The starting design is a nanobody directed at the ribonuclease P protein component from Spirochaetaceae.

Target sequence: MKENLTKNERLGKKSDLNRIFANGNTSKCYGAKILFLKSSLTYSRFAITIVRKFGNAVERNYTKRIFREFFRKQKFSIKESYDIVFVVYPGDFSYQNRLEQFNLLIKRANLVKSH

Starting nanobody: QVQLQESGGGLVQAGGSLRLSCAASGTISEIYIAGWYRQAPGKEREFVATIISADNILYADSVKGRFTISRDNAKNTVYLQMNSLKPEDTAVYYCAVDDPDVPESTSIFDYWGQGTQVTVSS

Predicted complex (target, then binder):
């Protein structure tokens, strides 16, 4: 099964982001925060937001790419019908540290599918 | 451990302007995310604005184009410029900030101010 992040699975409209920041549930760990809210869609949507400037543009784009990769590879294990925003803080975090942040936040948000 | 103090509220005529300030003090190393919320009597607290970065600012539809959130990290201060004020903007305004050093939270923001009253007369 190919793990692609389609156009429909991207969360980009300002009105949708406003709704999530206004009404969303949240959980947090050192280095990242998750905001999530149940939606009426049959699939989940995903966005990554980097707080204040950290590093250079290459580092910021790399950080966004790895979080998109984490979601893409796990999207069939993540509950449907949620709008999900990761808020990523600056820090000296390795790829593995970021993966641990992602997995911890998905678990804390109770977004892992039940069997 | 961290305290937020809002200032700049008051009574203003419709169409007027106010600038709210929110100064953070205590053991906060840096403000990364800041926001403004408001609550009118008998109503739920509502979102006004959030600043995540210079390129990532969100506004409620009711204030878009009239209000501007900003911050001065050197002063650990967050601002809300409110222009073209309407009677519907009458509320207590609260600032809020997150703290990346707080490792676990179920709230969007870790610290909230005491609030400042804004009253817009007809």
């Amino acid at each position: 099964m190919k793990e692609n992040l389609t156009k429909n699975e991207r969360l980009g409209k300002k009105s949708d982001l406003n709704r999530i920041f206004a009404n969303g549930n949240t959980s947090k760990c050192y280095g990242a925060k998750i905001l999530f809210l149940k939606s009426s869609l049959t699939y989940s949507r995903f966005a990554i937001t980097i707080v204040r400037k950290f590093g250079n543009a290459v580092e910021r784009n790399y950080t966004k790419r790895i979080f998109r990769e984490f979601f893409r590879k796990q999207k069939f294990s993540i509950k449907e019908s949620y709008d999900i925003v990761f808020v990523v803080y600056p820090g000296d975090f390795s790829y593995q540290n970021r993966l641990e942040q992602f997995n911890l936040l998905i678990k804390r948000a109770n977004l892992v599918k039940s069997h | 451990q961290v305290q937020l103090q809002e200032s700049g509220g008051g009574l203003v005529q419709a169409g007027g302007s106010l600038r709210l300030s929110c100064a953070a003090s205590g053991t906060i190393s840096e403000i990364y995310i800041a926001g403004w919320y408001r609550q009118a009597p008998g109503k739920e607290r509502e979102f006004v604005a959030t600043i995540i970065s210079a390129d990532n600012i969100l506004y409620a539809d009711s204030v878009k184009g009239r209000f501007t959130i900003s911050r001065d990290n050197a002063k650990n201060t967050v601002y809300l410029q409110m222009n073209s004020l309407k009677p519907e903007d009458t509320a207590v305004y609260y600032c809020a900030v997150d703290d990346p050093d707080v490792p676990e939270s179920t709230s969007i923001f870790d610290y909230w101010g005491q609030g400042t009253q804004v009253t817009v007369s007809s």

Numbering runs sequentially along each chain, without an antibody scheme. The nanobody's CDR1 lies against target V51, R52 and Y89, while CDR2 and framework residue F47 cover the helical patch around target F21. CDR3 follows the strand holding target K28 and forms salt bridges with target K28, K33 and R108. All structures and binding outcomes here are computed, and none has been checked by experiment.

## Positions 52 and 100

What happens when the binder changes I to T at position 52 and P to V at position 100?

Result: Predicted affinity falls sharply. Binder I52 in CDR2 rests on target F21 and T49, and binder P100 in CDR3 on target Y89. The variant cannot be placed reliably, so a loss of hydrophobic surface or loop rigidity is only a guess.

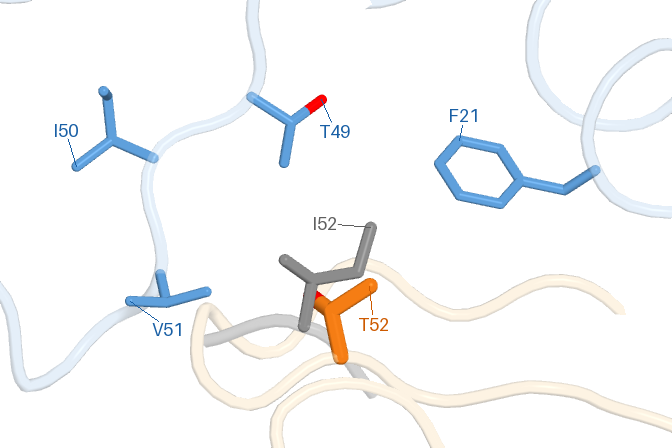
I to T at position 52 near target F21 and T49, with the old side chain gray, the new one orange and target residues blue. In every panel, a dashed line is a polar contact in that particular model; some don't hold up in repeat predictions, and the text doesn't count them.

## Positions 58 and 105

How does the binder fare with L to I at position 58 and S to I at position 105?

Result: Predicted affinity falls. In CDR2, I58 keeps leucine's contacts with target L17 and F21 and adds N18. In CDR3, however, I105 gives up serine's packing on target K28, perhaps because a branched side chain fits poorly against that strand.

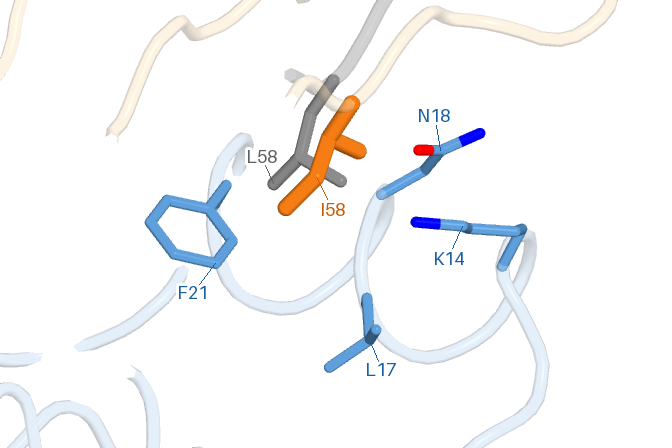
L to I at position 58, with target L17, N18 and F21.

## Position 33

What does I to M at position 33 do on its own?

Result: Predicted affinity rises, and this variant becomes the working design. The CDR1 isoleucine packs only on target V51, whereas methionine also reaches F21. Its longer, flexible chain probably fills the hydrophobic space between them better.

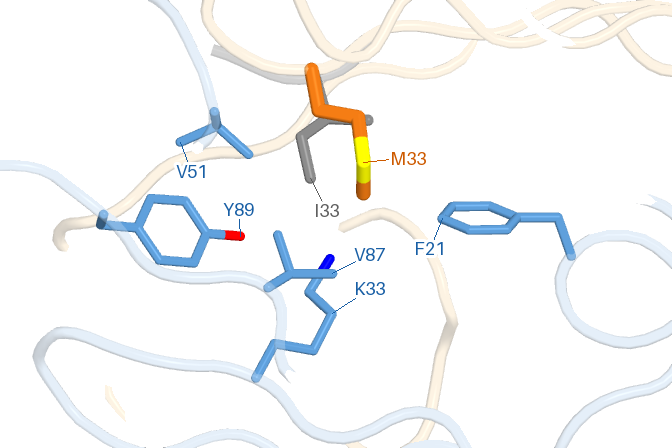
I to M at position 33, with target F21 and V51.

## Positions 30, 53 and 109

What follows from E to P at position 30, S to P at position 53 and F to W at position 109?

Result: The variant's predicted affinity drops. Binder P53 gains packing on target T49, V51 and V87, but P30 cannot keep glutamate's salt bridge to target R52, a plausible cost. Neither aromatic residue at binder position 109 holds a steady contact.

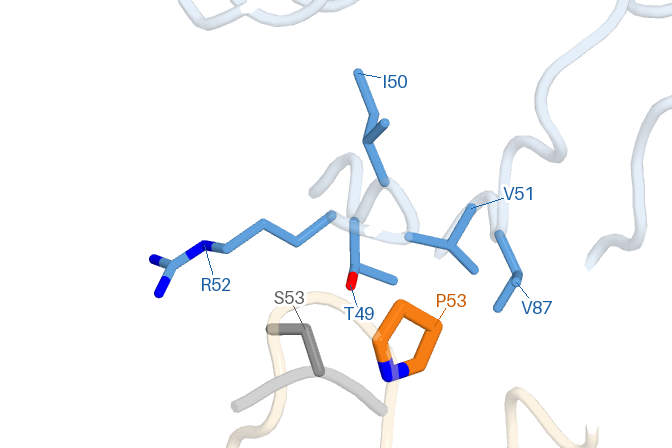
S to P at position 53, with target T49, V51 and V87.

## Positions 32 and 105

Where do Y to F at position 32 and S to R at position 105 lead?

Result: They lower predicted affinity. Binder F32 stays on target V51 and P90, trading R52 for Y89. Binder R105 loses serine's packing and backbone hydrogen bond with target K28, and a long cation may be unwelcome beside that lysine.

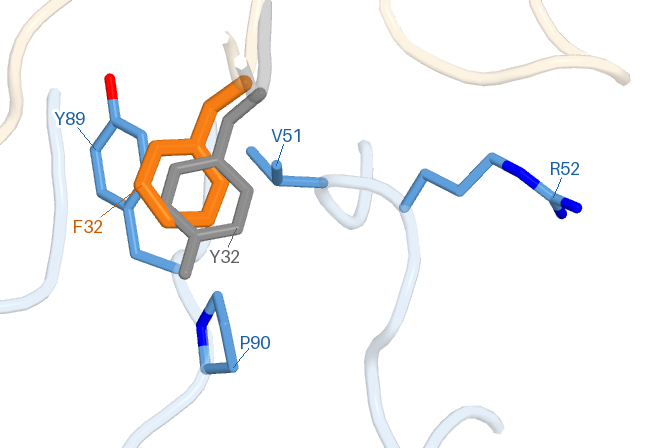
Y to F at position 32, with target V51, R52, Y89 and P90.

## Positions 31, 53 and 58

What is the effect of I to W at position 31, S to V at position 53 and L to W at position 58?

Result: Predicted affinity falls steeply. Binder W58 spreads onto target K14 and N18, and V53 meets target V51, but W31 finds no stable partner. Binder E30 and Y32 let go of target R52, although binder D55 picks it up. The extra bulk may displace CDR1.

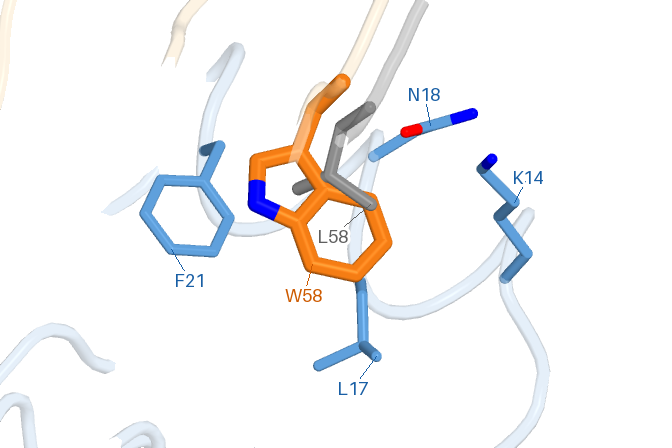
L to W at position 58, with target K14, L17, N18 and F21.

## Positions 105 and 109

How do S to H at position 105 and F to E at position 109 affect CDR3?

Result: There is a large fall in predicted affinity. Binder H105 loses serine's backbone hydrogen bond and packing with target K28, while E109 only grazes target K33. The framework also loses its hydrogen bond to target F21, suggesting a wider disturbance.

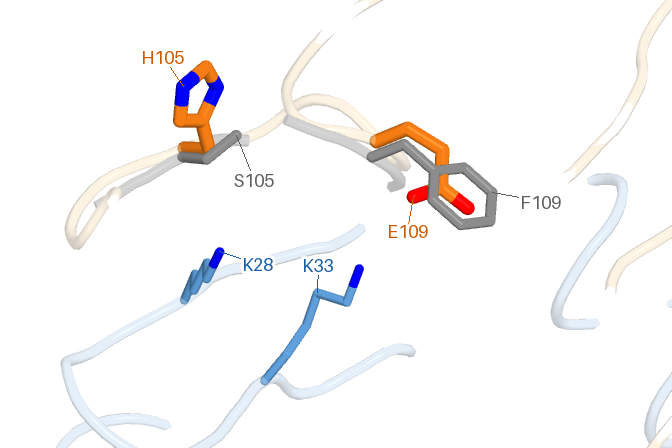
S to H at position 105 and F to E at position 109, with target K28 and K33.

## Positions 30 and 98

What comes of E to R at position 30 with D to F at position 98?

Result: Predicted affinity plunges. Binder E30 pairs with target R52, and D98 with target K33 while hydrogen bonding to Y89. No dependable pose emerges for the variant, but removing both acids and adding a cation probably suits this basic surface poorly.

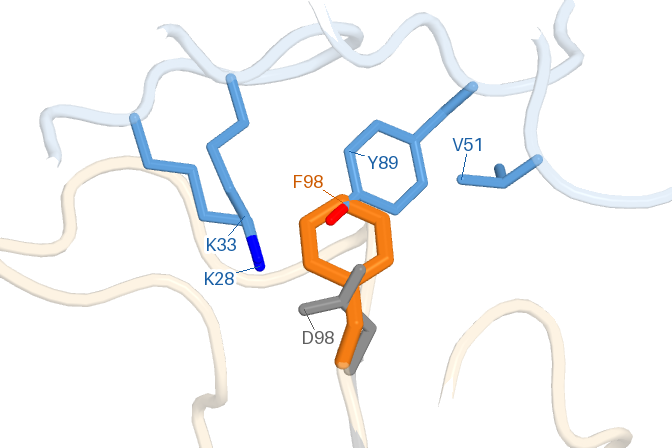
D to F at position 98, laid onto the working design's pose, with target K28, K33 and Y89.

## Positions 32 and 53

What changes with Y to A at position 32 and S to D at position 53?

Result: Predicted affinity rises, and both mutations enter the working design. Binder A32 keeps target V51 and meets Y89, while giving up R52 and P90. Binder D53 packs on target R52, which serine only brushes, and binder M33 now reaches target K33. Less bulk and an acid near arginine may both help, but their contributions cannot be separated.

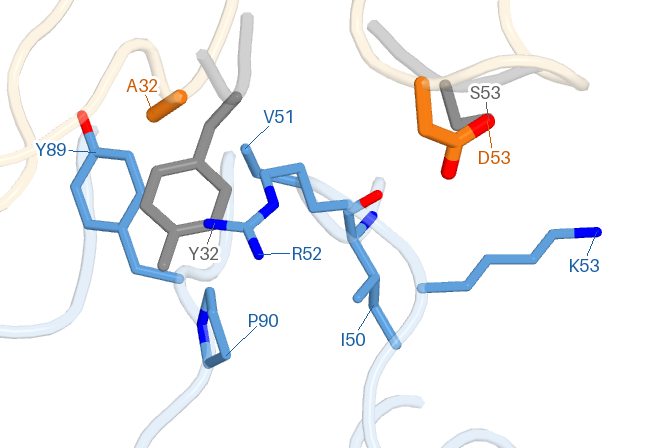
Y to A at position 32 and S to D at position 53, with target V51, R52 and Y89.

## Positions 50, 55 and 98

How does the design respond to T to F at position 50, D to Y at position 55 and D to Q at position 98?

Result: Predicted affinity falls a long way, and the variant's placement is uncertain. In the working design, T50 touches target F21, D55 pairs with target K53, and D98 with target K28 and K33. Lost charge pairing or crowding at F21 could be responsible.

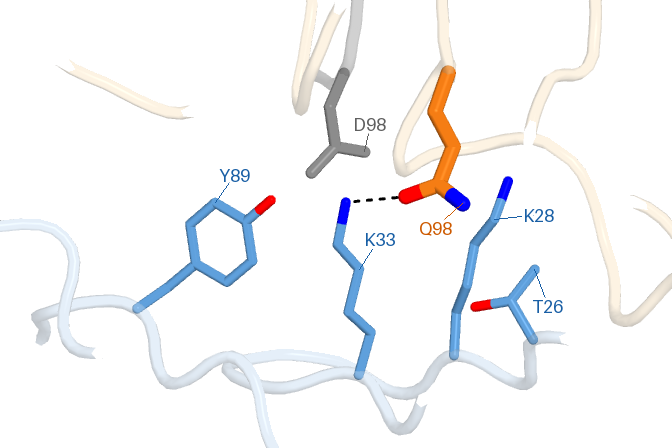
D to Q at position 98, with target K28, K33 and Y89.

## Positions 30, 32 and 107

What do E to S at position 30, A to F at position 32 and S to A at position 107 produce?

Result: A steep drop in predicted affinity follows. Binder S30 loses the salt bridge to target R52, and position 107 remains marginal. Binder F32 adds target V87 and P90, yet binder I52 leaves target F21, so the ring may gain contacts at its neighbors' expense.

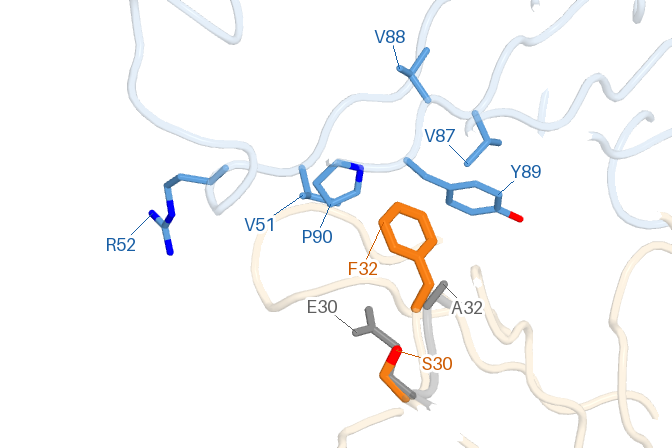
A to F at position 32 and E to S at position 30, with target R52, V87 and P90.

## Positions 30, 53 and 98

What about E to D at position 30, D to V at position 53 and D to E at position 98?

Result: Predicted affinity declines. Binder D30 bridges target K53 as well as R52, V53 adds target V51, and E98 preserves aspartate's partners. Binder M33 leaves target K33 and position 53 loses its charge, but the contacts offer no clear explanation.

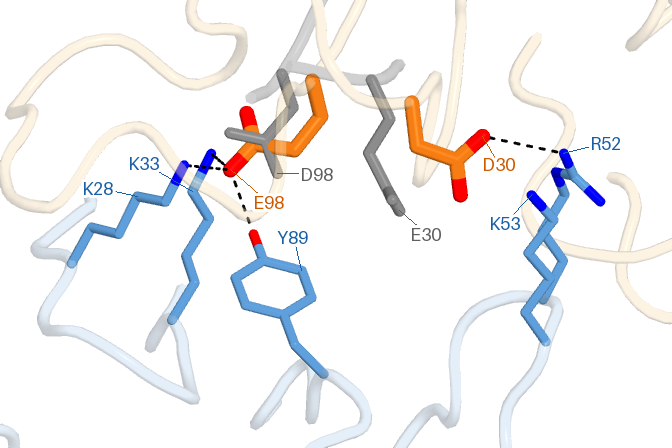
D to E at position 98 and E to D at position 30, with target K28, K33, R52 and K53.

## Position 107

What difference does S to T at position 107 make?

Result: Predicted affinity holds about level, and the mutation is not kept. Both CDR3 side chains merely skim target T26, threonine also brushing K33, so the added methyl seems to have little to work with.

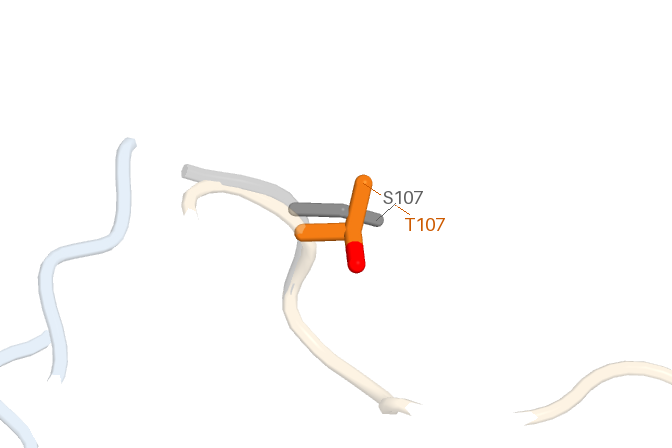
S to T at position 107, with no target residue close enough to draw.

## Position 56

How does N to L at position 56 play out?

Result: Predicted affinity is essentially unchanged, so asparagine stays. This CDR2 position exchanges a hydrogen bond to target T49 for packing on the same residue, apparently an even trade.

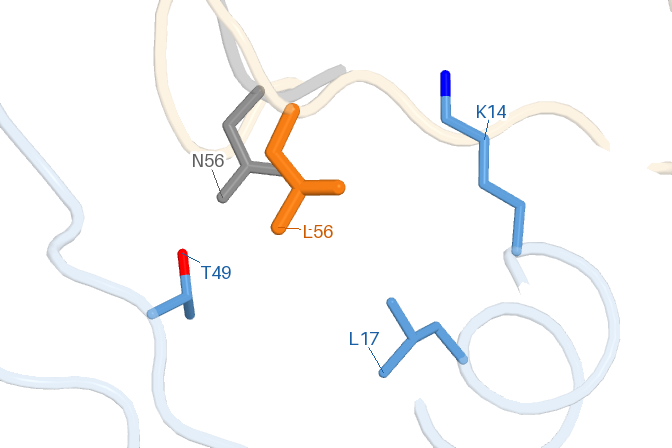
N to L at position 56, with target L17 and T49.

## Positions 54 and 107

What happens when A to P at position 54 accompanies S to T at position 107?

Result: Predicted affinity stays much the same, as does the working design. Binder P54 brushes target R52, where alanine has no steady contact, and T107 remains peripheral. Binder D55 gains a salt bridge to target R52 without evident benefit.

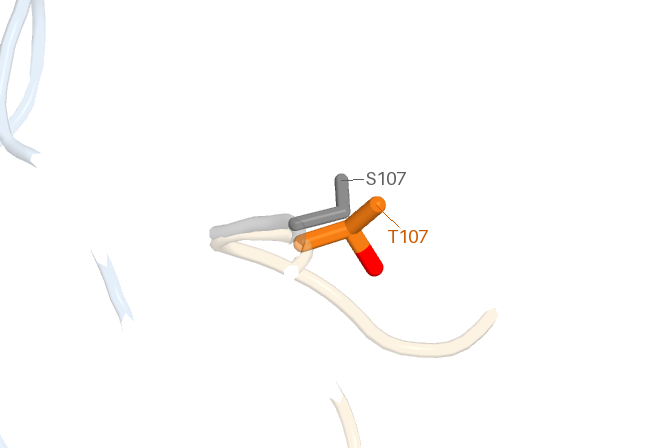
S to T at position 107, with no target residue near enough to appear.

## Positions 54, 56 and 108

What results from A to P at position 54, N to L at position 56 and I to F at position 108?

Result: Predicted affinity rises, and all three are carried forward. Binder F108 keeps isoleucine's packing on target F21 and L35 and its backbone hydrogen bond to K33, while extending over I20, G24, N25 and T26. Binder P54 packs on target R52, and L56 only grazes target L17 and T49. Since those two mutations made little difference earlier, the broad aromatic ring is the likeliest contributor, though it is never tested alone.

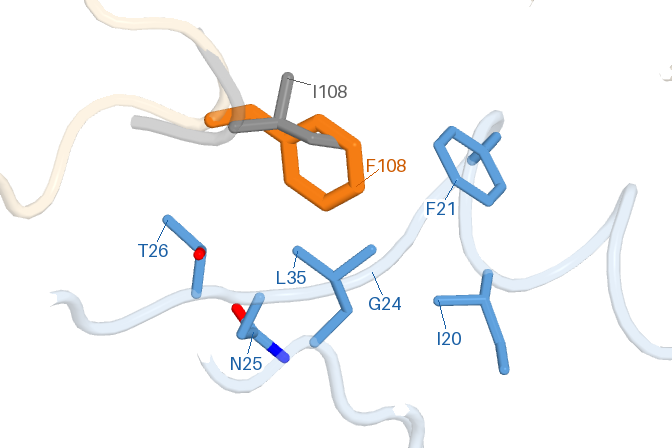
I to F at position 108, with target I20, F21, G24, N25, T26 and L35.

## Positions 53 and 58

How do D to E at position 53 and L to M at position 58 compare with the working design?

Result: Predicted affinity falls. Binder E53 keeps the charge but loses close packing on target R52, and M58 exchanges target K14 for N18. Side-chain shape seems to matter at one or both sites.

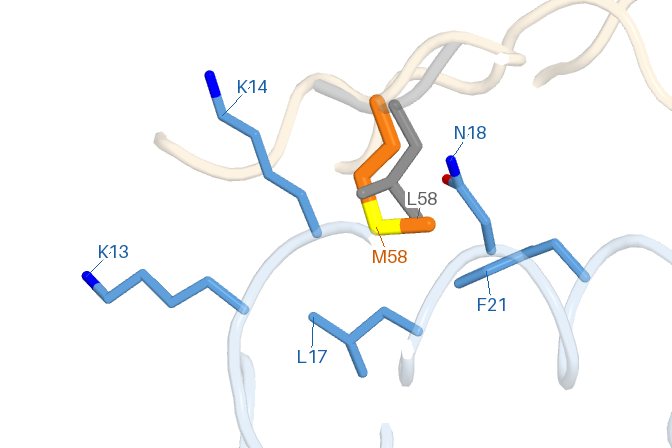
L to M at position 58, with target K14, L17, N18 and F21.

## The resulting design and its target

The best design carries A32, M33, D53, P54, L56 and F108. Its predicted affinity is far above that of the starting nanobody, and its interface is modelled with confidence.

Final nanobody: QVQLQESGGGLVQAGGSLRLSCAASGTISEIAMAGWYRQAPGKEREFVATIIDPDLILYADSVKGRFTISRDNAKNTVYLQMNSLKPEDTAVYYCAVDDPDVPESTSFFDYWGQGTQVTVSS

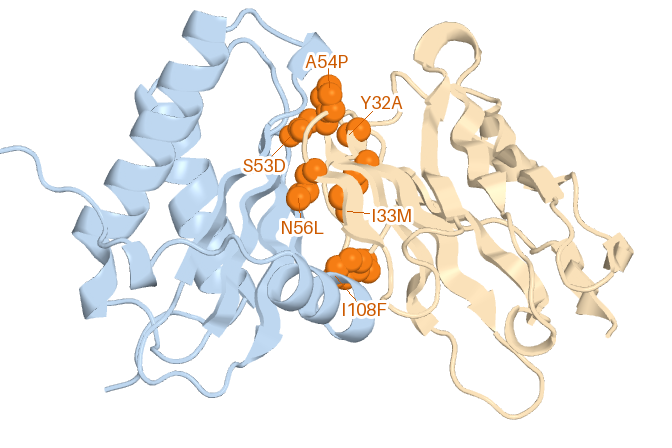
The whole final complex, with the target pale blue, the binder pale orange and the side chains that differ from the start as orange spheres.

The predictions favor hydrophobic coverage of target F21, supplied by binder F47, T50, I52, L58 and an aromatic residue at 108. Methionine at binder position 33 has the clearest individual support, although its contacts shift as the design changes. Beside it, the predictions favor a small residue at 32, against target V51 and Y89, and aspartate at 53, against target R52.

Along CDR3, they favor acids at binder positions 98, 104 and 110, facing target K33, R108 and K28, with a small serine at 105 fitting against the target strand. Binder positions 56 and 107 tolerate the substitutions tried.

The changes to avoid are removing the acids at binder positions 30 and 98, enlarging 105, and replacing leucine at 58. Each lowers predicted affinity whenever it appears, though always alongside other mutations. Extra contacts at one position are no guarantee of a better prediction.